# Side-chain requirements for a minibinder against a cyanovirin-N domain

The site poses a problem of mixed chemistry. Its strands and loops place leucine, isoleucine and methionine beside charged side chains and exposed backbone, so a binder has to cover nonpolar surface without stranding polar groups. The target is a cyanovirin-N domain-containing protein from Roseobacteraceae, and the binder is a 64-residue helical miniprotein. All structures and binding outcomes here come from computation, not measurement.

Target sequence: MMRQLCLTIALTCIAPIGAVAEQQAINDGIYDAYDCSVPISDQRVEITGNKLAFYESSCDLSNPQSILGLERTTIFDADCQGEGETWTTRFILKQTQDGGIAMMDETWGDHYARCN

Starting binder: QVSESFREKWEEIAFSISKSLSKGGVKLTKEEFESMSNAELFEFLLENFKEFTKEQKAALLKAV

Predicted starting complex, target first:
Amino acid sequence: MMRQLCLTIALTCIAPIGAVAEQQAINDGIYDAYDCSVPISDQRVEITGNKLAFYESSCDLSNPQSILGLERTTIFDADCQGEGETWTTRFILKQTQDGGIAMMDETWGDHYARCN
Amino acid sequence: QVSESFREKWEEIAFSISKSLSKGGVKLTKEEFESMSNAELFEFLLENFKEFTKEQKAALLKAV
Repeated sequence: MMRQLCLTIALTCIAPIGAVAEQQAINDGIYDAYDCSVPISDQRVEITGNKLAFYESSCDLSNPQSILGLERTTIFDADCQGEGETWTTRFILKQTQDGGIAMMDETWGDHYARCN
Repeated sequence: QVSESFREKWEEIAFSISKSLSKGGVKLTKEEFESMSNAELFEFLLENFKEFTKEQKAALLKAV
């Protein structure tokens, strides 16, 4: 009877890898590069899982790639839509120490404060 | 995972921008950019992103 209990305990020791799979690249939330206190801002982005929601557009993120040597920073492919058009781009997204994000693509780059 | 080769390209862009910004302020040397951490270099690039040419913005993203 003791051998079966020891075997069960030993098998539970194979679970160390799941923690990496649970980390999000960037925390979900509402972020703004202007002023979190205003009800409407054209510099606001909402992040939910793999989706970025901007003022009049949204993007679906895919293919996350970390940057060796630059912590909390991830590059994404992005499929975007807005105002009746679609396009593709790449984003560099970094979770900053103050809880905000840095976001950069080929046209725009700014810091966004966390609103919530 | 992206290779560390991005660092050299980002330093080149940062130095080029620093030279164009130096008219009224302190100019950083190439050695000073080389001594920055990756996080410091990223912050410099982001803070000065509006001063980049379209070609520099594209090159910054292409390096990664």

Each candidate is built from and compared with the incumbent, the best design so far. Edited residues always belong to the binder, and the partners they touch belong to the target.

## Helices 3 and 4 against the target's strands

The first candidate combines E4R, E43I and K57G. Glu4 rests on the target's Leu68, Glu43 hydrogen-bonds to His111, and Lys57 lies against Glu106 and Thr107. These edits severely compromise predicted affinity, and no reliable binding arrangement emerges. Isoleucine cannot make the side-chain hydrogen bond and glycine tends to weaken helices, but neither can be singled out.

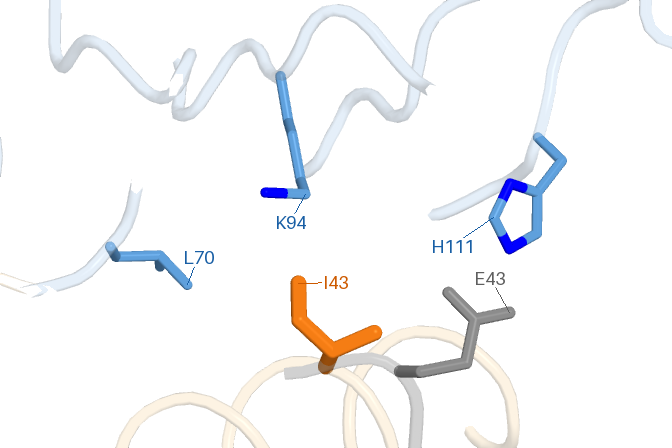
E43I overlaid on the incumbent's pose near Leu70, Lys94 and His111, with the old side chain gray, the new one orange and target residues blue, as in all close-ups. Throughout, dashed lines are the polar contacts of just the one model drawn; the text follows the consensus of the predictions, so the two can differ.

E32D, F49Y and K57L come next. Glu32 in helix 2 has no consistent partner, Phe49 covers Met104, Trp108 and Gly109, and Lys57 meets Glu106 and Thr107. Following these edits, the modelled complex is far less stable, with no dependable geometry. Burying a hydroxyl or removing a positive charge beside Glu106 could be costly.

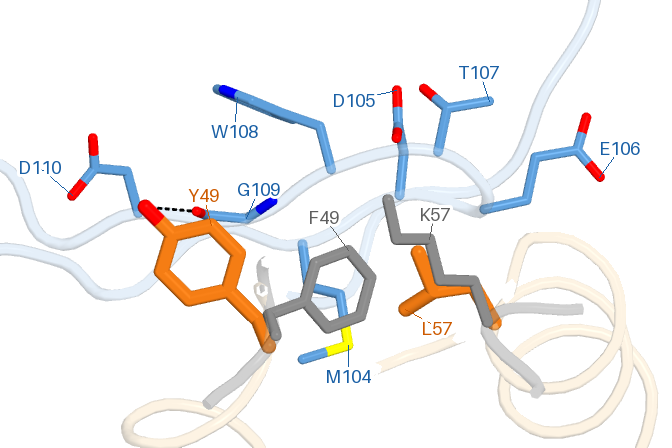
F49Y and K57L beside the target's Met104 through Asp110.

A58I enlarges a helix 4 alanine that only grazes Glu106. Scored against the target, this variant shows a large loss in predicted affinity. Its placement is uncertain, and the alanine's marginal contact does not explain the result.

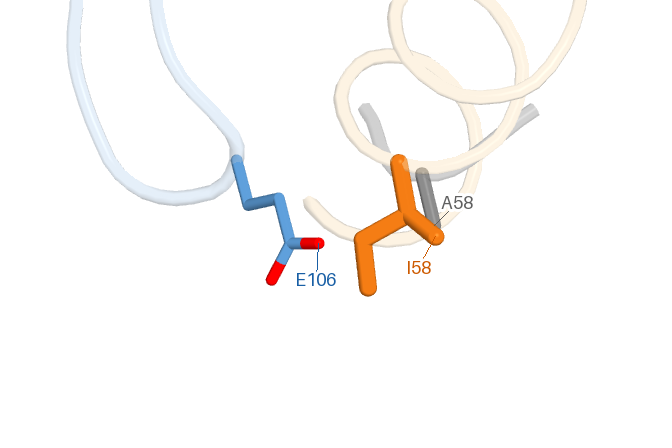
A58I beside the target's Glu106.

Another candidate joins E43D, L46M and A58D. Glu43 bonds to His111, Leu46 sits on Met104, Gly109, Asp110 and His111, and Ala58 brushes Glu106. Introducing these edits sharply decreases predicted affinity and leaves the docking unresolved. Asp43 may be too short to reach the histidine, while Asp58 could repel Glu106.

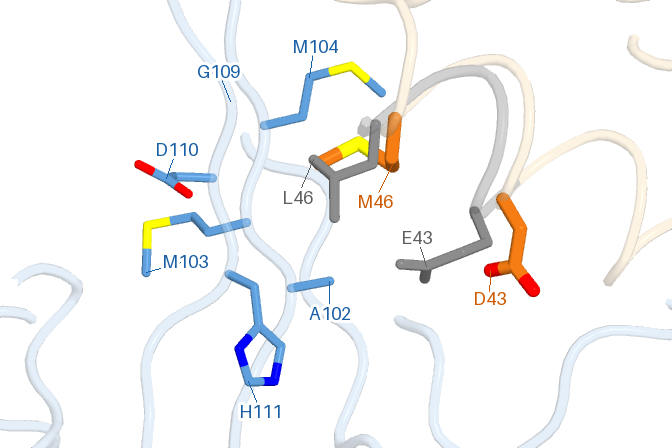
L46M and E43D near the target's Ala102, Met104, Asp110 and His111.

N38D, F49R and K57L alter both ends of helix 3 and part of helix 4. Asn38 hydrogen-bonds to the Gly69 backbone, Phe49 covers Met104, Trp108 and Gly109, and Lys57 flanks Glu106 and Thr107. The combination heavily compromises predicted affinity, yielding no trustworthy complex. Arginine may be a poor substitute for a ring on this largely nonpolar patch, though its effect is not isolated.

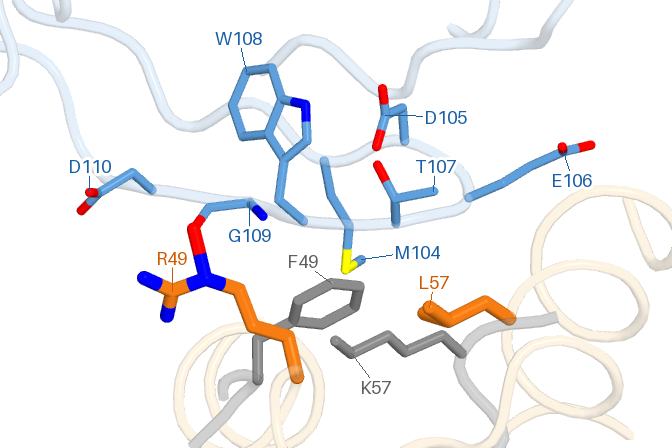
F49R and K57L near the target's Met104, Glu106 and Trp108.

N48H replaces a helix 3 asparagine with no persistent target contact. Following N48H, the modelled complex is much less stable and has no well-defined arrangement. The contacts offer no explanation.

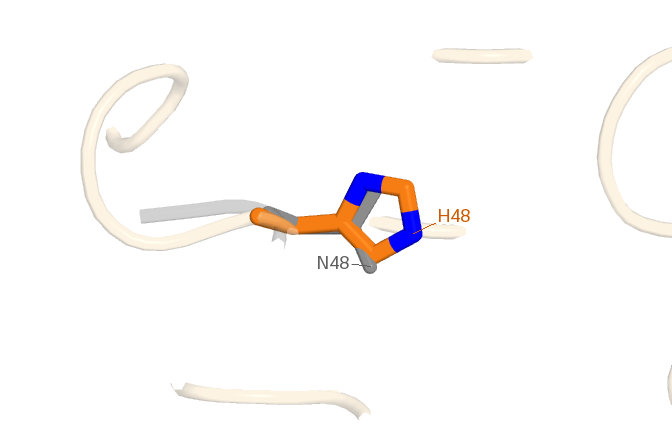
N48H overlaid on the incumbent's pose, with no target residue close enough to draw.

F6L, F42Y and E43Q are tested together. Phe6 touches Ile67, Phe42 nestles among Leu70, Lys94, Ala102 and Met104, and Glu43 bonds to His111. This variant shows a large drop in computed affinity and cannot be placed reliably. Each edit is conservative, but less nonpolar coverage, a buried hydroxyl and a lost charge may add up.

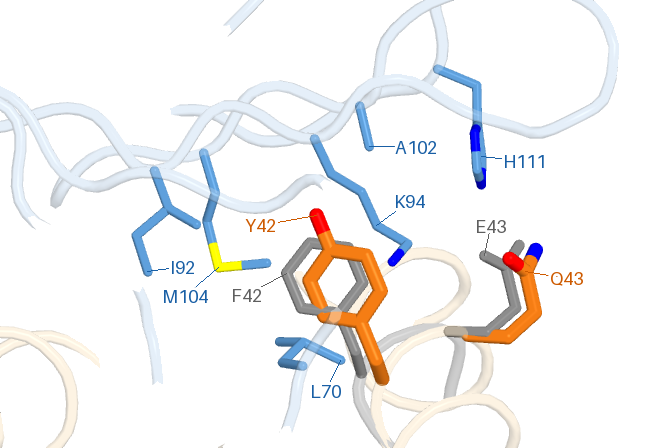
F42Y and E43Q overlaid on the incumbent's pose near Leu70, Lys94, Met104 and His111.

## The surface around Ile92 and Met104

E4G, L61K and V64A affect both ends of the binder. Glu4 touches Leu68, Leu61 lies on Ile92, Asp105 and Glu106, and Val64 contacts Ile75 and Ile92. Leu61 and Val64 also hydrogen-bond to Arg90 through backbone atoms. Introducing the three edits greatly decreases predicted affinity, with no credible bound arrangement. A charged lysine and a small alanine plausibly leave the isoleucines poorly covered.

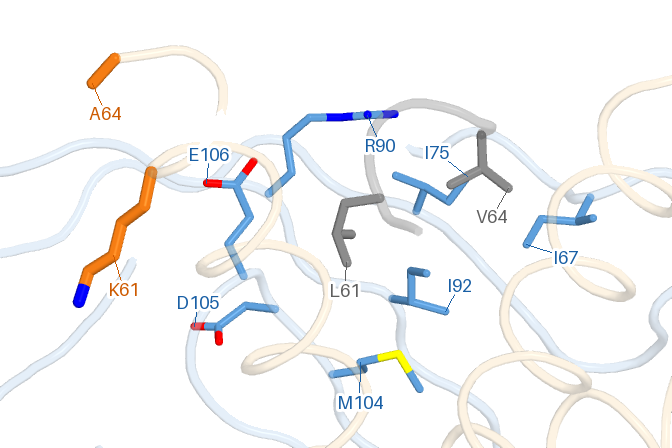
L61K and V64A overlaid on the incumbent's pose near Ile75, Arg90 and Ile92.

L60H changes a helix 4 leucine that leans on Met104. The mutation strongly compromises predicted affinity, and the binder finds no definite position. A polar imidazole probably suits the methionine, or the binder's own core, less well than leucine does.

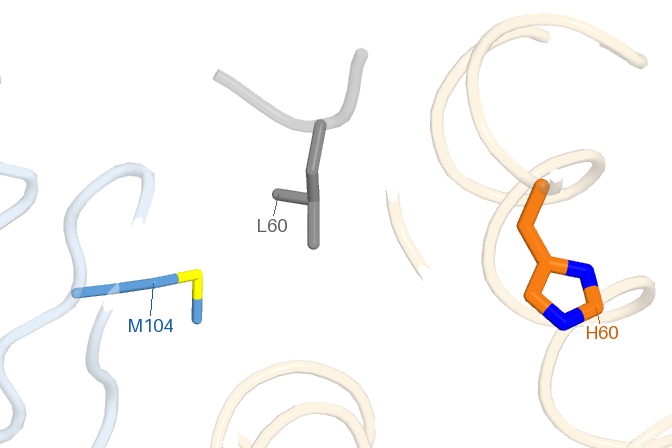
L60H overlaid on the incumbent's pose beside Met104.

E43Y, K57T and L61Y replace the partners of His111, of Glu106 and Thr107, and of the surface around Ile92, respectively. Following these edits, the modelled complex is far less stable and its geometry is uncertain. The tyrosines may be too bulky, and threonine lacks lysine's reach and charge.

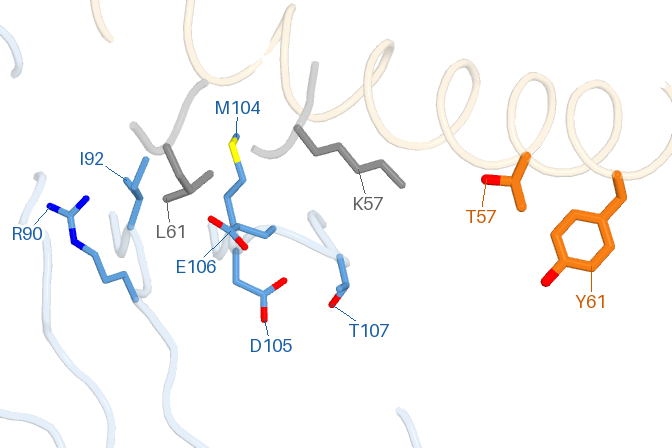
L61Y and K57T overlaid on the incumbent's pose near Arg90, Ile92, Glu106 and Thr107.

E4V, A39Y and F42Y follow. Glu4 contacts Leu68, Ala39 skims Leu70, and Phe42 fills the space between Leu70, Lys94, Ala102 and Met104. The variant shows a steep loss in predicted affinity, without a dependable docking. Two tyrosines a helical turn apart could crowd Leu70.

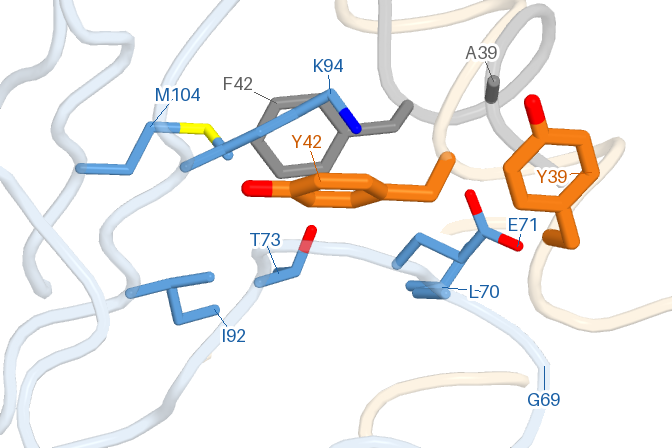
F42Y and A39Y near the target's Gly69, Leu70, Lys94 and Met104.

The next candidate carries L46F, A58R and V64A. Leu46 lies across Met104 and Gly109 through His111, Ala58 grazes Glu106, and Val64 meets Ile75, Ile92 and Arg90. Introducing these edits greatly decreases predicted affinity, and no convincing complex forms. Phenylalanine may overfill its space while Ala64 underfills another, but the contributions cannot be separated.

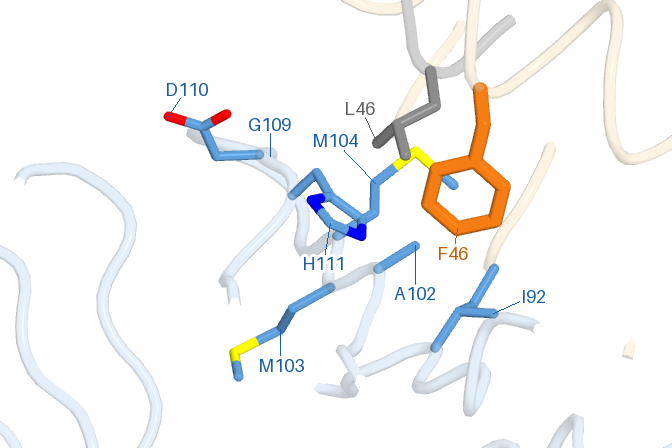
L46F near the target's Ala102, Met104, Gly109 and His111.

## The target loop from Gln65 to Leu70

V2M changes a residue that pairs backbone to backbone with Ser66 and touches Ile75. The mutation severely compromises predicted affinity. Met2 loses both contacts and merely brushes Leu68, while the binder's Val64 leaves Ile92. Valine favors an extended backbone, so methionine may support this strand-like pairing less well.

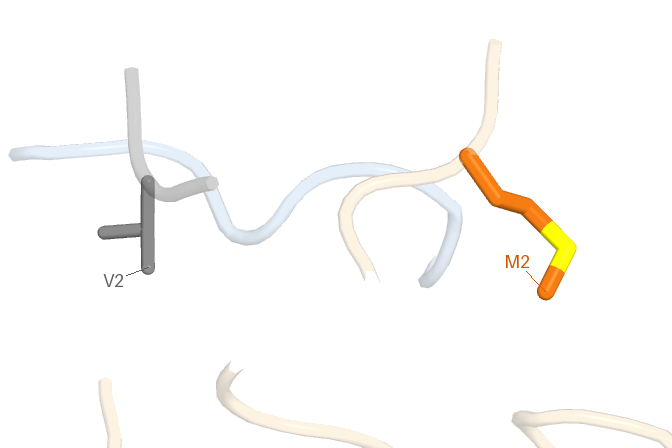
V2M with the old binder overlaid on the new pose and no target residue close enough to draw.

V2Y, N38Y and K57F place aromatic rings at positions that contact Ser66 and Ile75, Gly69, and Glu106 and Thr107, respectively. Following these edits, the modelled complex is much less stable, with no settled arrangement. Large rings may fit poorly where the original residues meet backbone and polar groups.

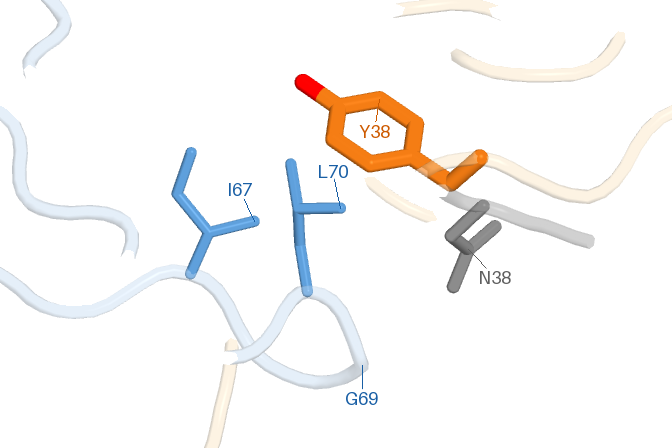
N38Y overlaid on the incumbent's pose near Ile67, Gly69 and Leu70.

N38D alone changes the asparagine that touches Gly69 and hydrogen-bonds to its backbone. This variant shows essentially no change in predicted affinity, and the incumbent stays. Asp38 loses the bond but lies against Gly69 and Leu70, while the binder's Val64 trades Arg90 and Ile92 for Ile67. That hydrogen bond appears dispensable when a similarly sized residue takes over.

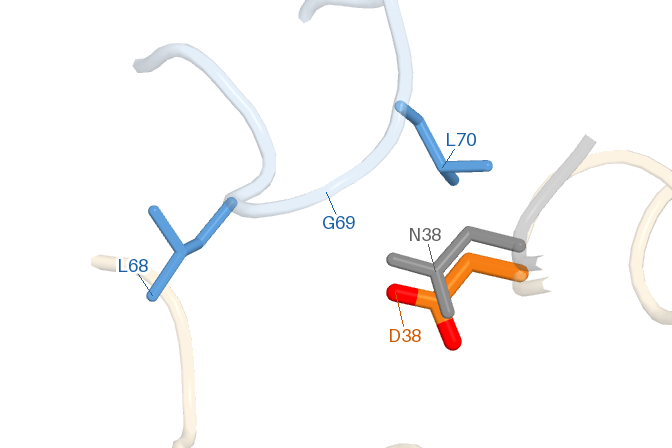
N38D beside the target's Leu68, Gly69 and Leu70.

## The rim and the scaffold behind it

E32D alone shortens the helix 2 glutamate, which has no lasting target contact. Introducing E32D increases predicted affinity, and this candidate becomes the incumbent. Asp32 also stays clear of the target, so the contacts do not explain the gain. The earlier loss with E32D, F49Y and K57L therefore probably stems from the other two edits.

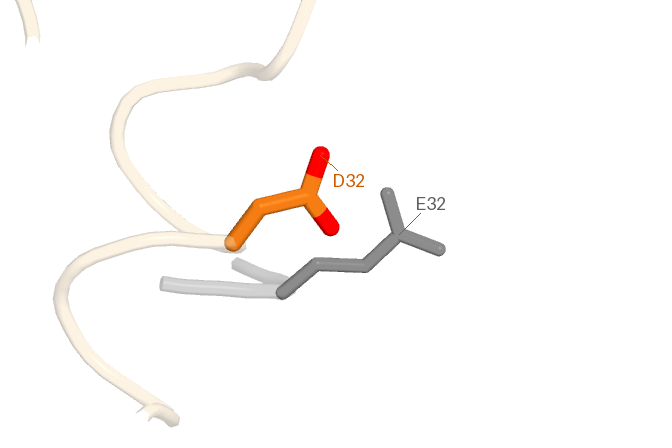
E32D, with no target residue close enough to draw.

I17L, made on the Asp32 design, changes a helix 1 residue away from the interface. The mutation spares predicted affinity but is not retained. Leu17 touches no target residue consistently, although the binder's Val2, Asn38 and Lys57 lose contacts with Leu68, Gly69 and Glu106, respectively. The similar size and hydrophobicity probably preserve the fold.

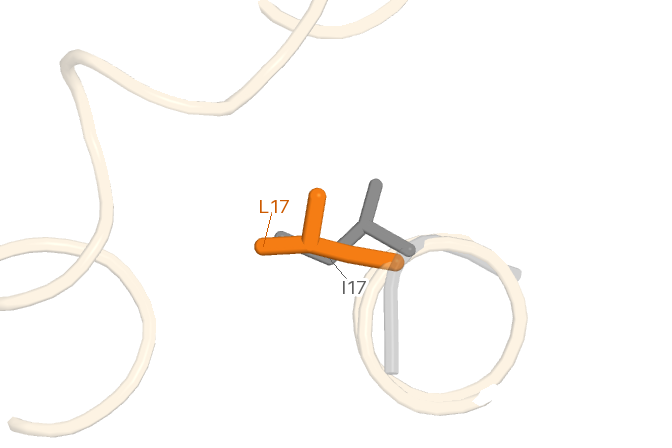
I17L, with no target residue close enough to draw.

E4D, E11V and A58I are applied together. Glu4 rests on Leu68, Glu11 has no regular partner, and Ala58 grazes Glu106. Following these edits, the modelled complex is more stable, and all three carry forward into a new incumbent. Asp4 keeps Leu68, Val11 remains off the interface, and Ile58 now sits against Glu106.

Elsewhere in this binder, Gln1 reaches Ser66, Lys54 reaches Thr107, and Asn38 moves its hydrogen bond from the Gly69 backbone to that of Leu68. Broader contact at both edges may explain the gain, but no single edit earns the credit. A58I alone gives a large predicted loss on the starting design, so its effect seems to depend on context.

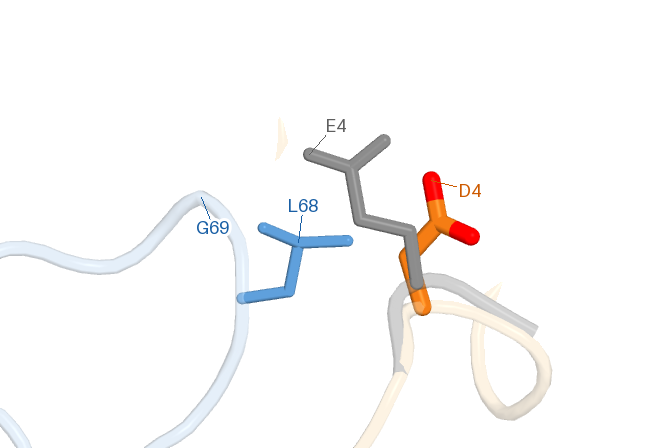
E4D beside the target's Leu68 and Gly69.

## The center of the interface

A39S, L46I and L61V are made on this incumbent. Ala39 skims Gly69 and Leu70, and Leu46 covers Ala102, Met104 and Gly109 through His111. Leu61 spans Arg90, Ile92 and Met104 through Glu106, with a backbone hydrogen bond to Arg90. The variant shows a loss in predicted affinity and is not kept.

Ser39 only grazes Leu70 and Lys94, and Ile46 keeps the same partners. Val61 loses Ile92, Met104 and the hydrogen bond. The binder's Lys54 and Lys57 also release their target contacts, although Val2 gains Ile75 and Val64 gains Ile92. The shorter valine may unseat helix 4, but no variant isolates it.

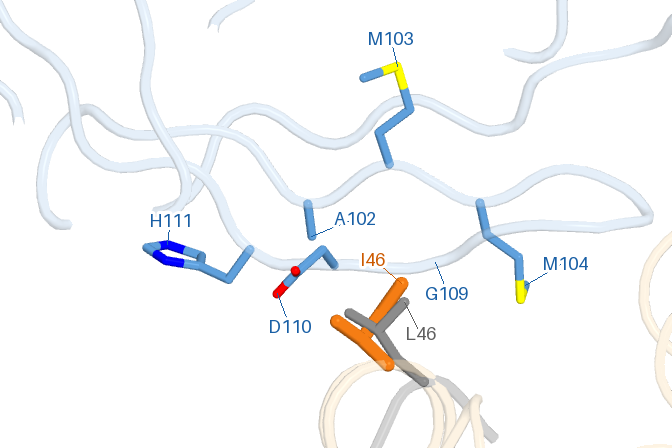
L46I near the target's Ala102, Met104, Gly109 and His111.

## The assembled interface

The best design overall carries E4D, E11V, E32D and A58I. Its interface is modelled with confidence, and its predicted binding is far better than that of the start.

Final binder: QVSDSFREKWVEIAFSISKSLSKGGVKLTKEDFESMSNAELFEFLLENFKEFTKEQKIALLKAV

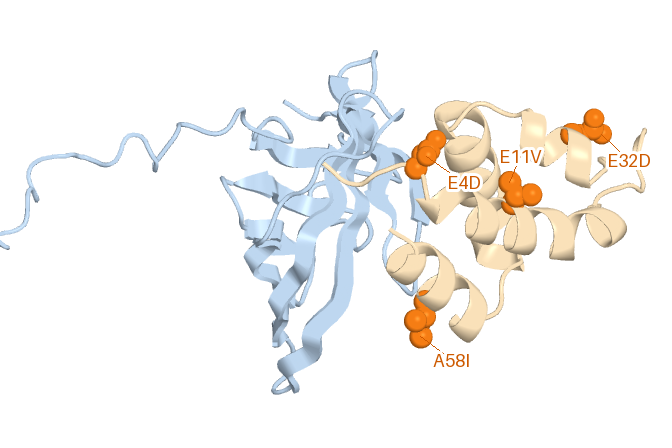
The whole final complex, with the target pale blue, the binder pale orange and side chains that differ from the start as orange spheres.

The predictions favor a nonpolar center, with the binder's Phe42, Leu46, Phe49 and Leu61 surrounding the target's Met104 and extending to Ile92, Ala102 and Trp108. The binder's Phe6, Trp10 and Val64 cover the target's Ile67, Leu70 and Ile75. Leucine is preferred to histidine at binder position 60, and valine to methionine at position 2, where the backbone pairs with the target's Ser66 and Leu68.

At the rim, the models favor a compact polar residue at binder position 38, glutamate at 43 for the target's His111, and lysine at 57 for Glu106 and Thr107. Asp4, Val11 and Ile58 are supported only as a set, on the Asp32 background. The changes to avoid are added charge, hydroxyls or bulk in the center, shortening Leu61, and removing the polar partners at 43 and 57. These cautions rest mostly on combined edits, and even positions away from the target can shift predicted binding in either direction.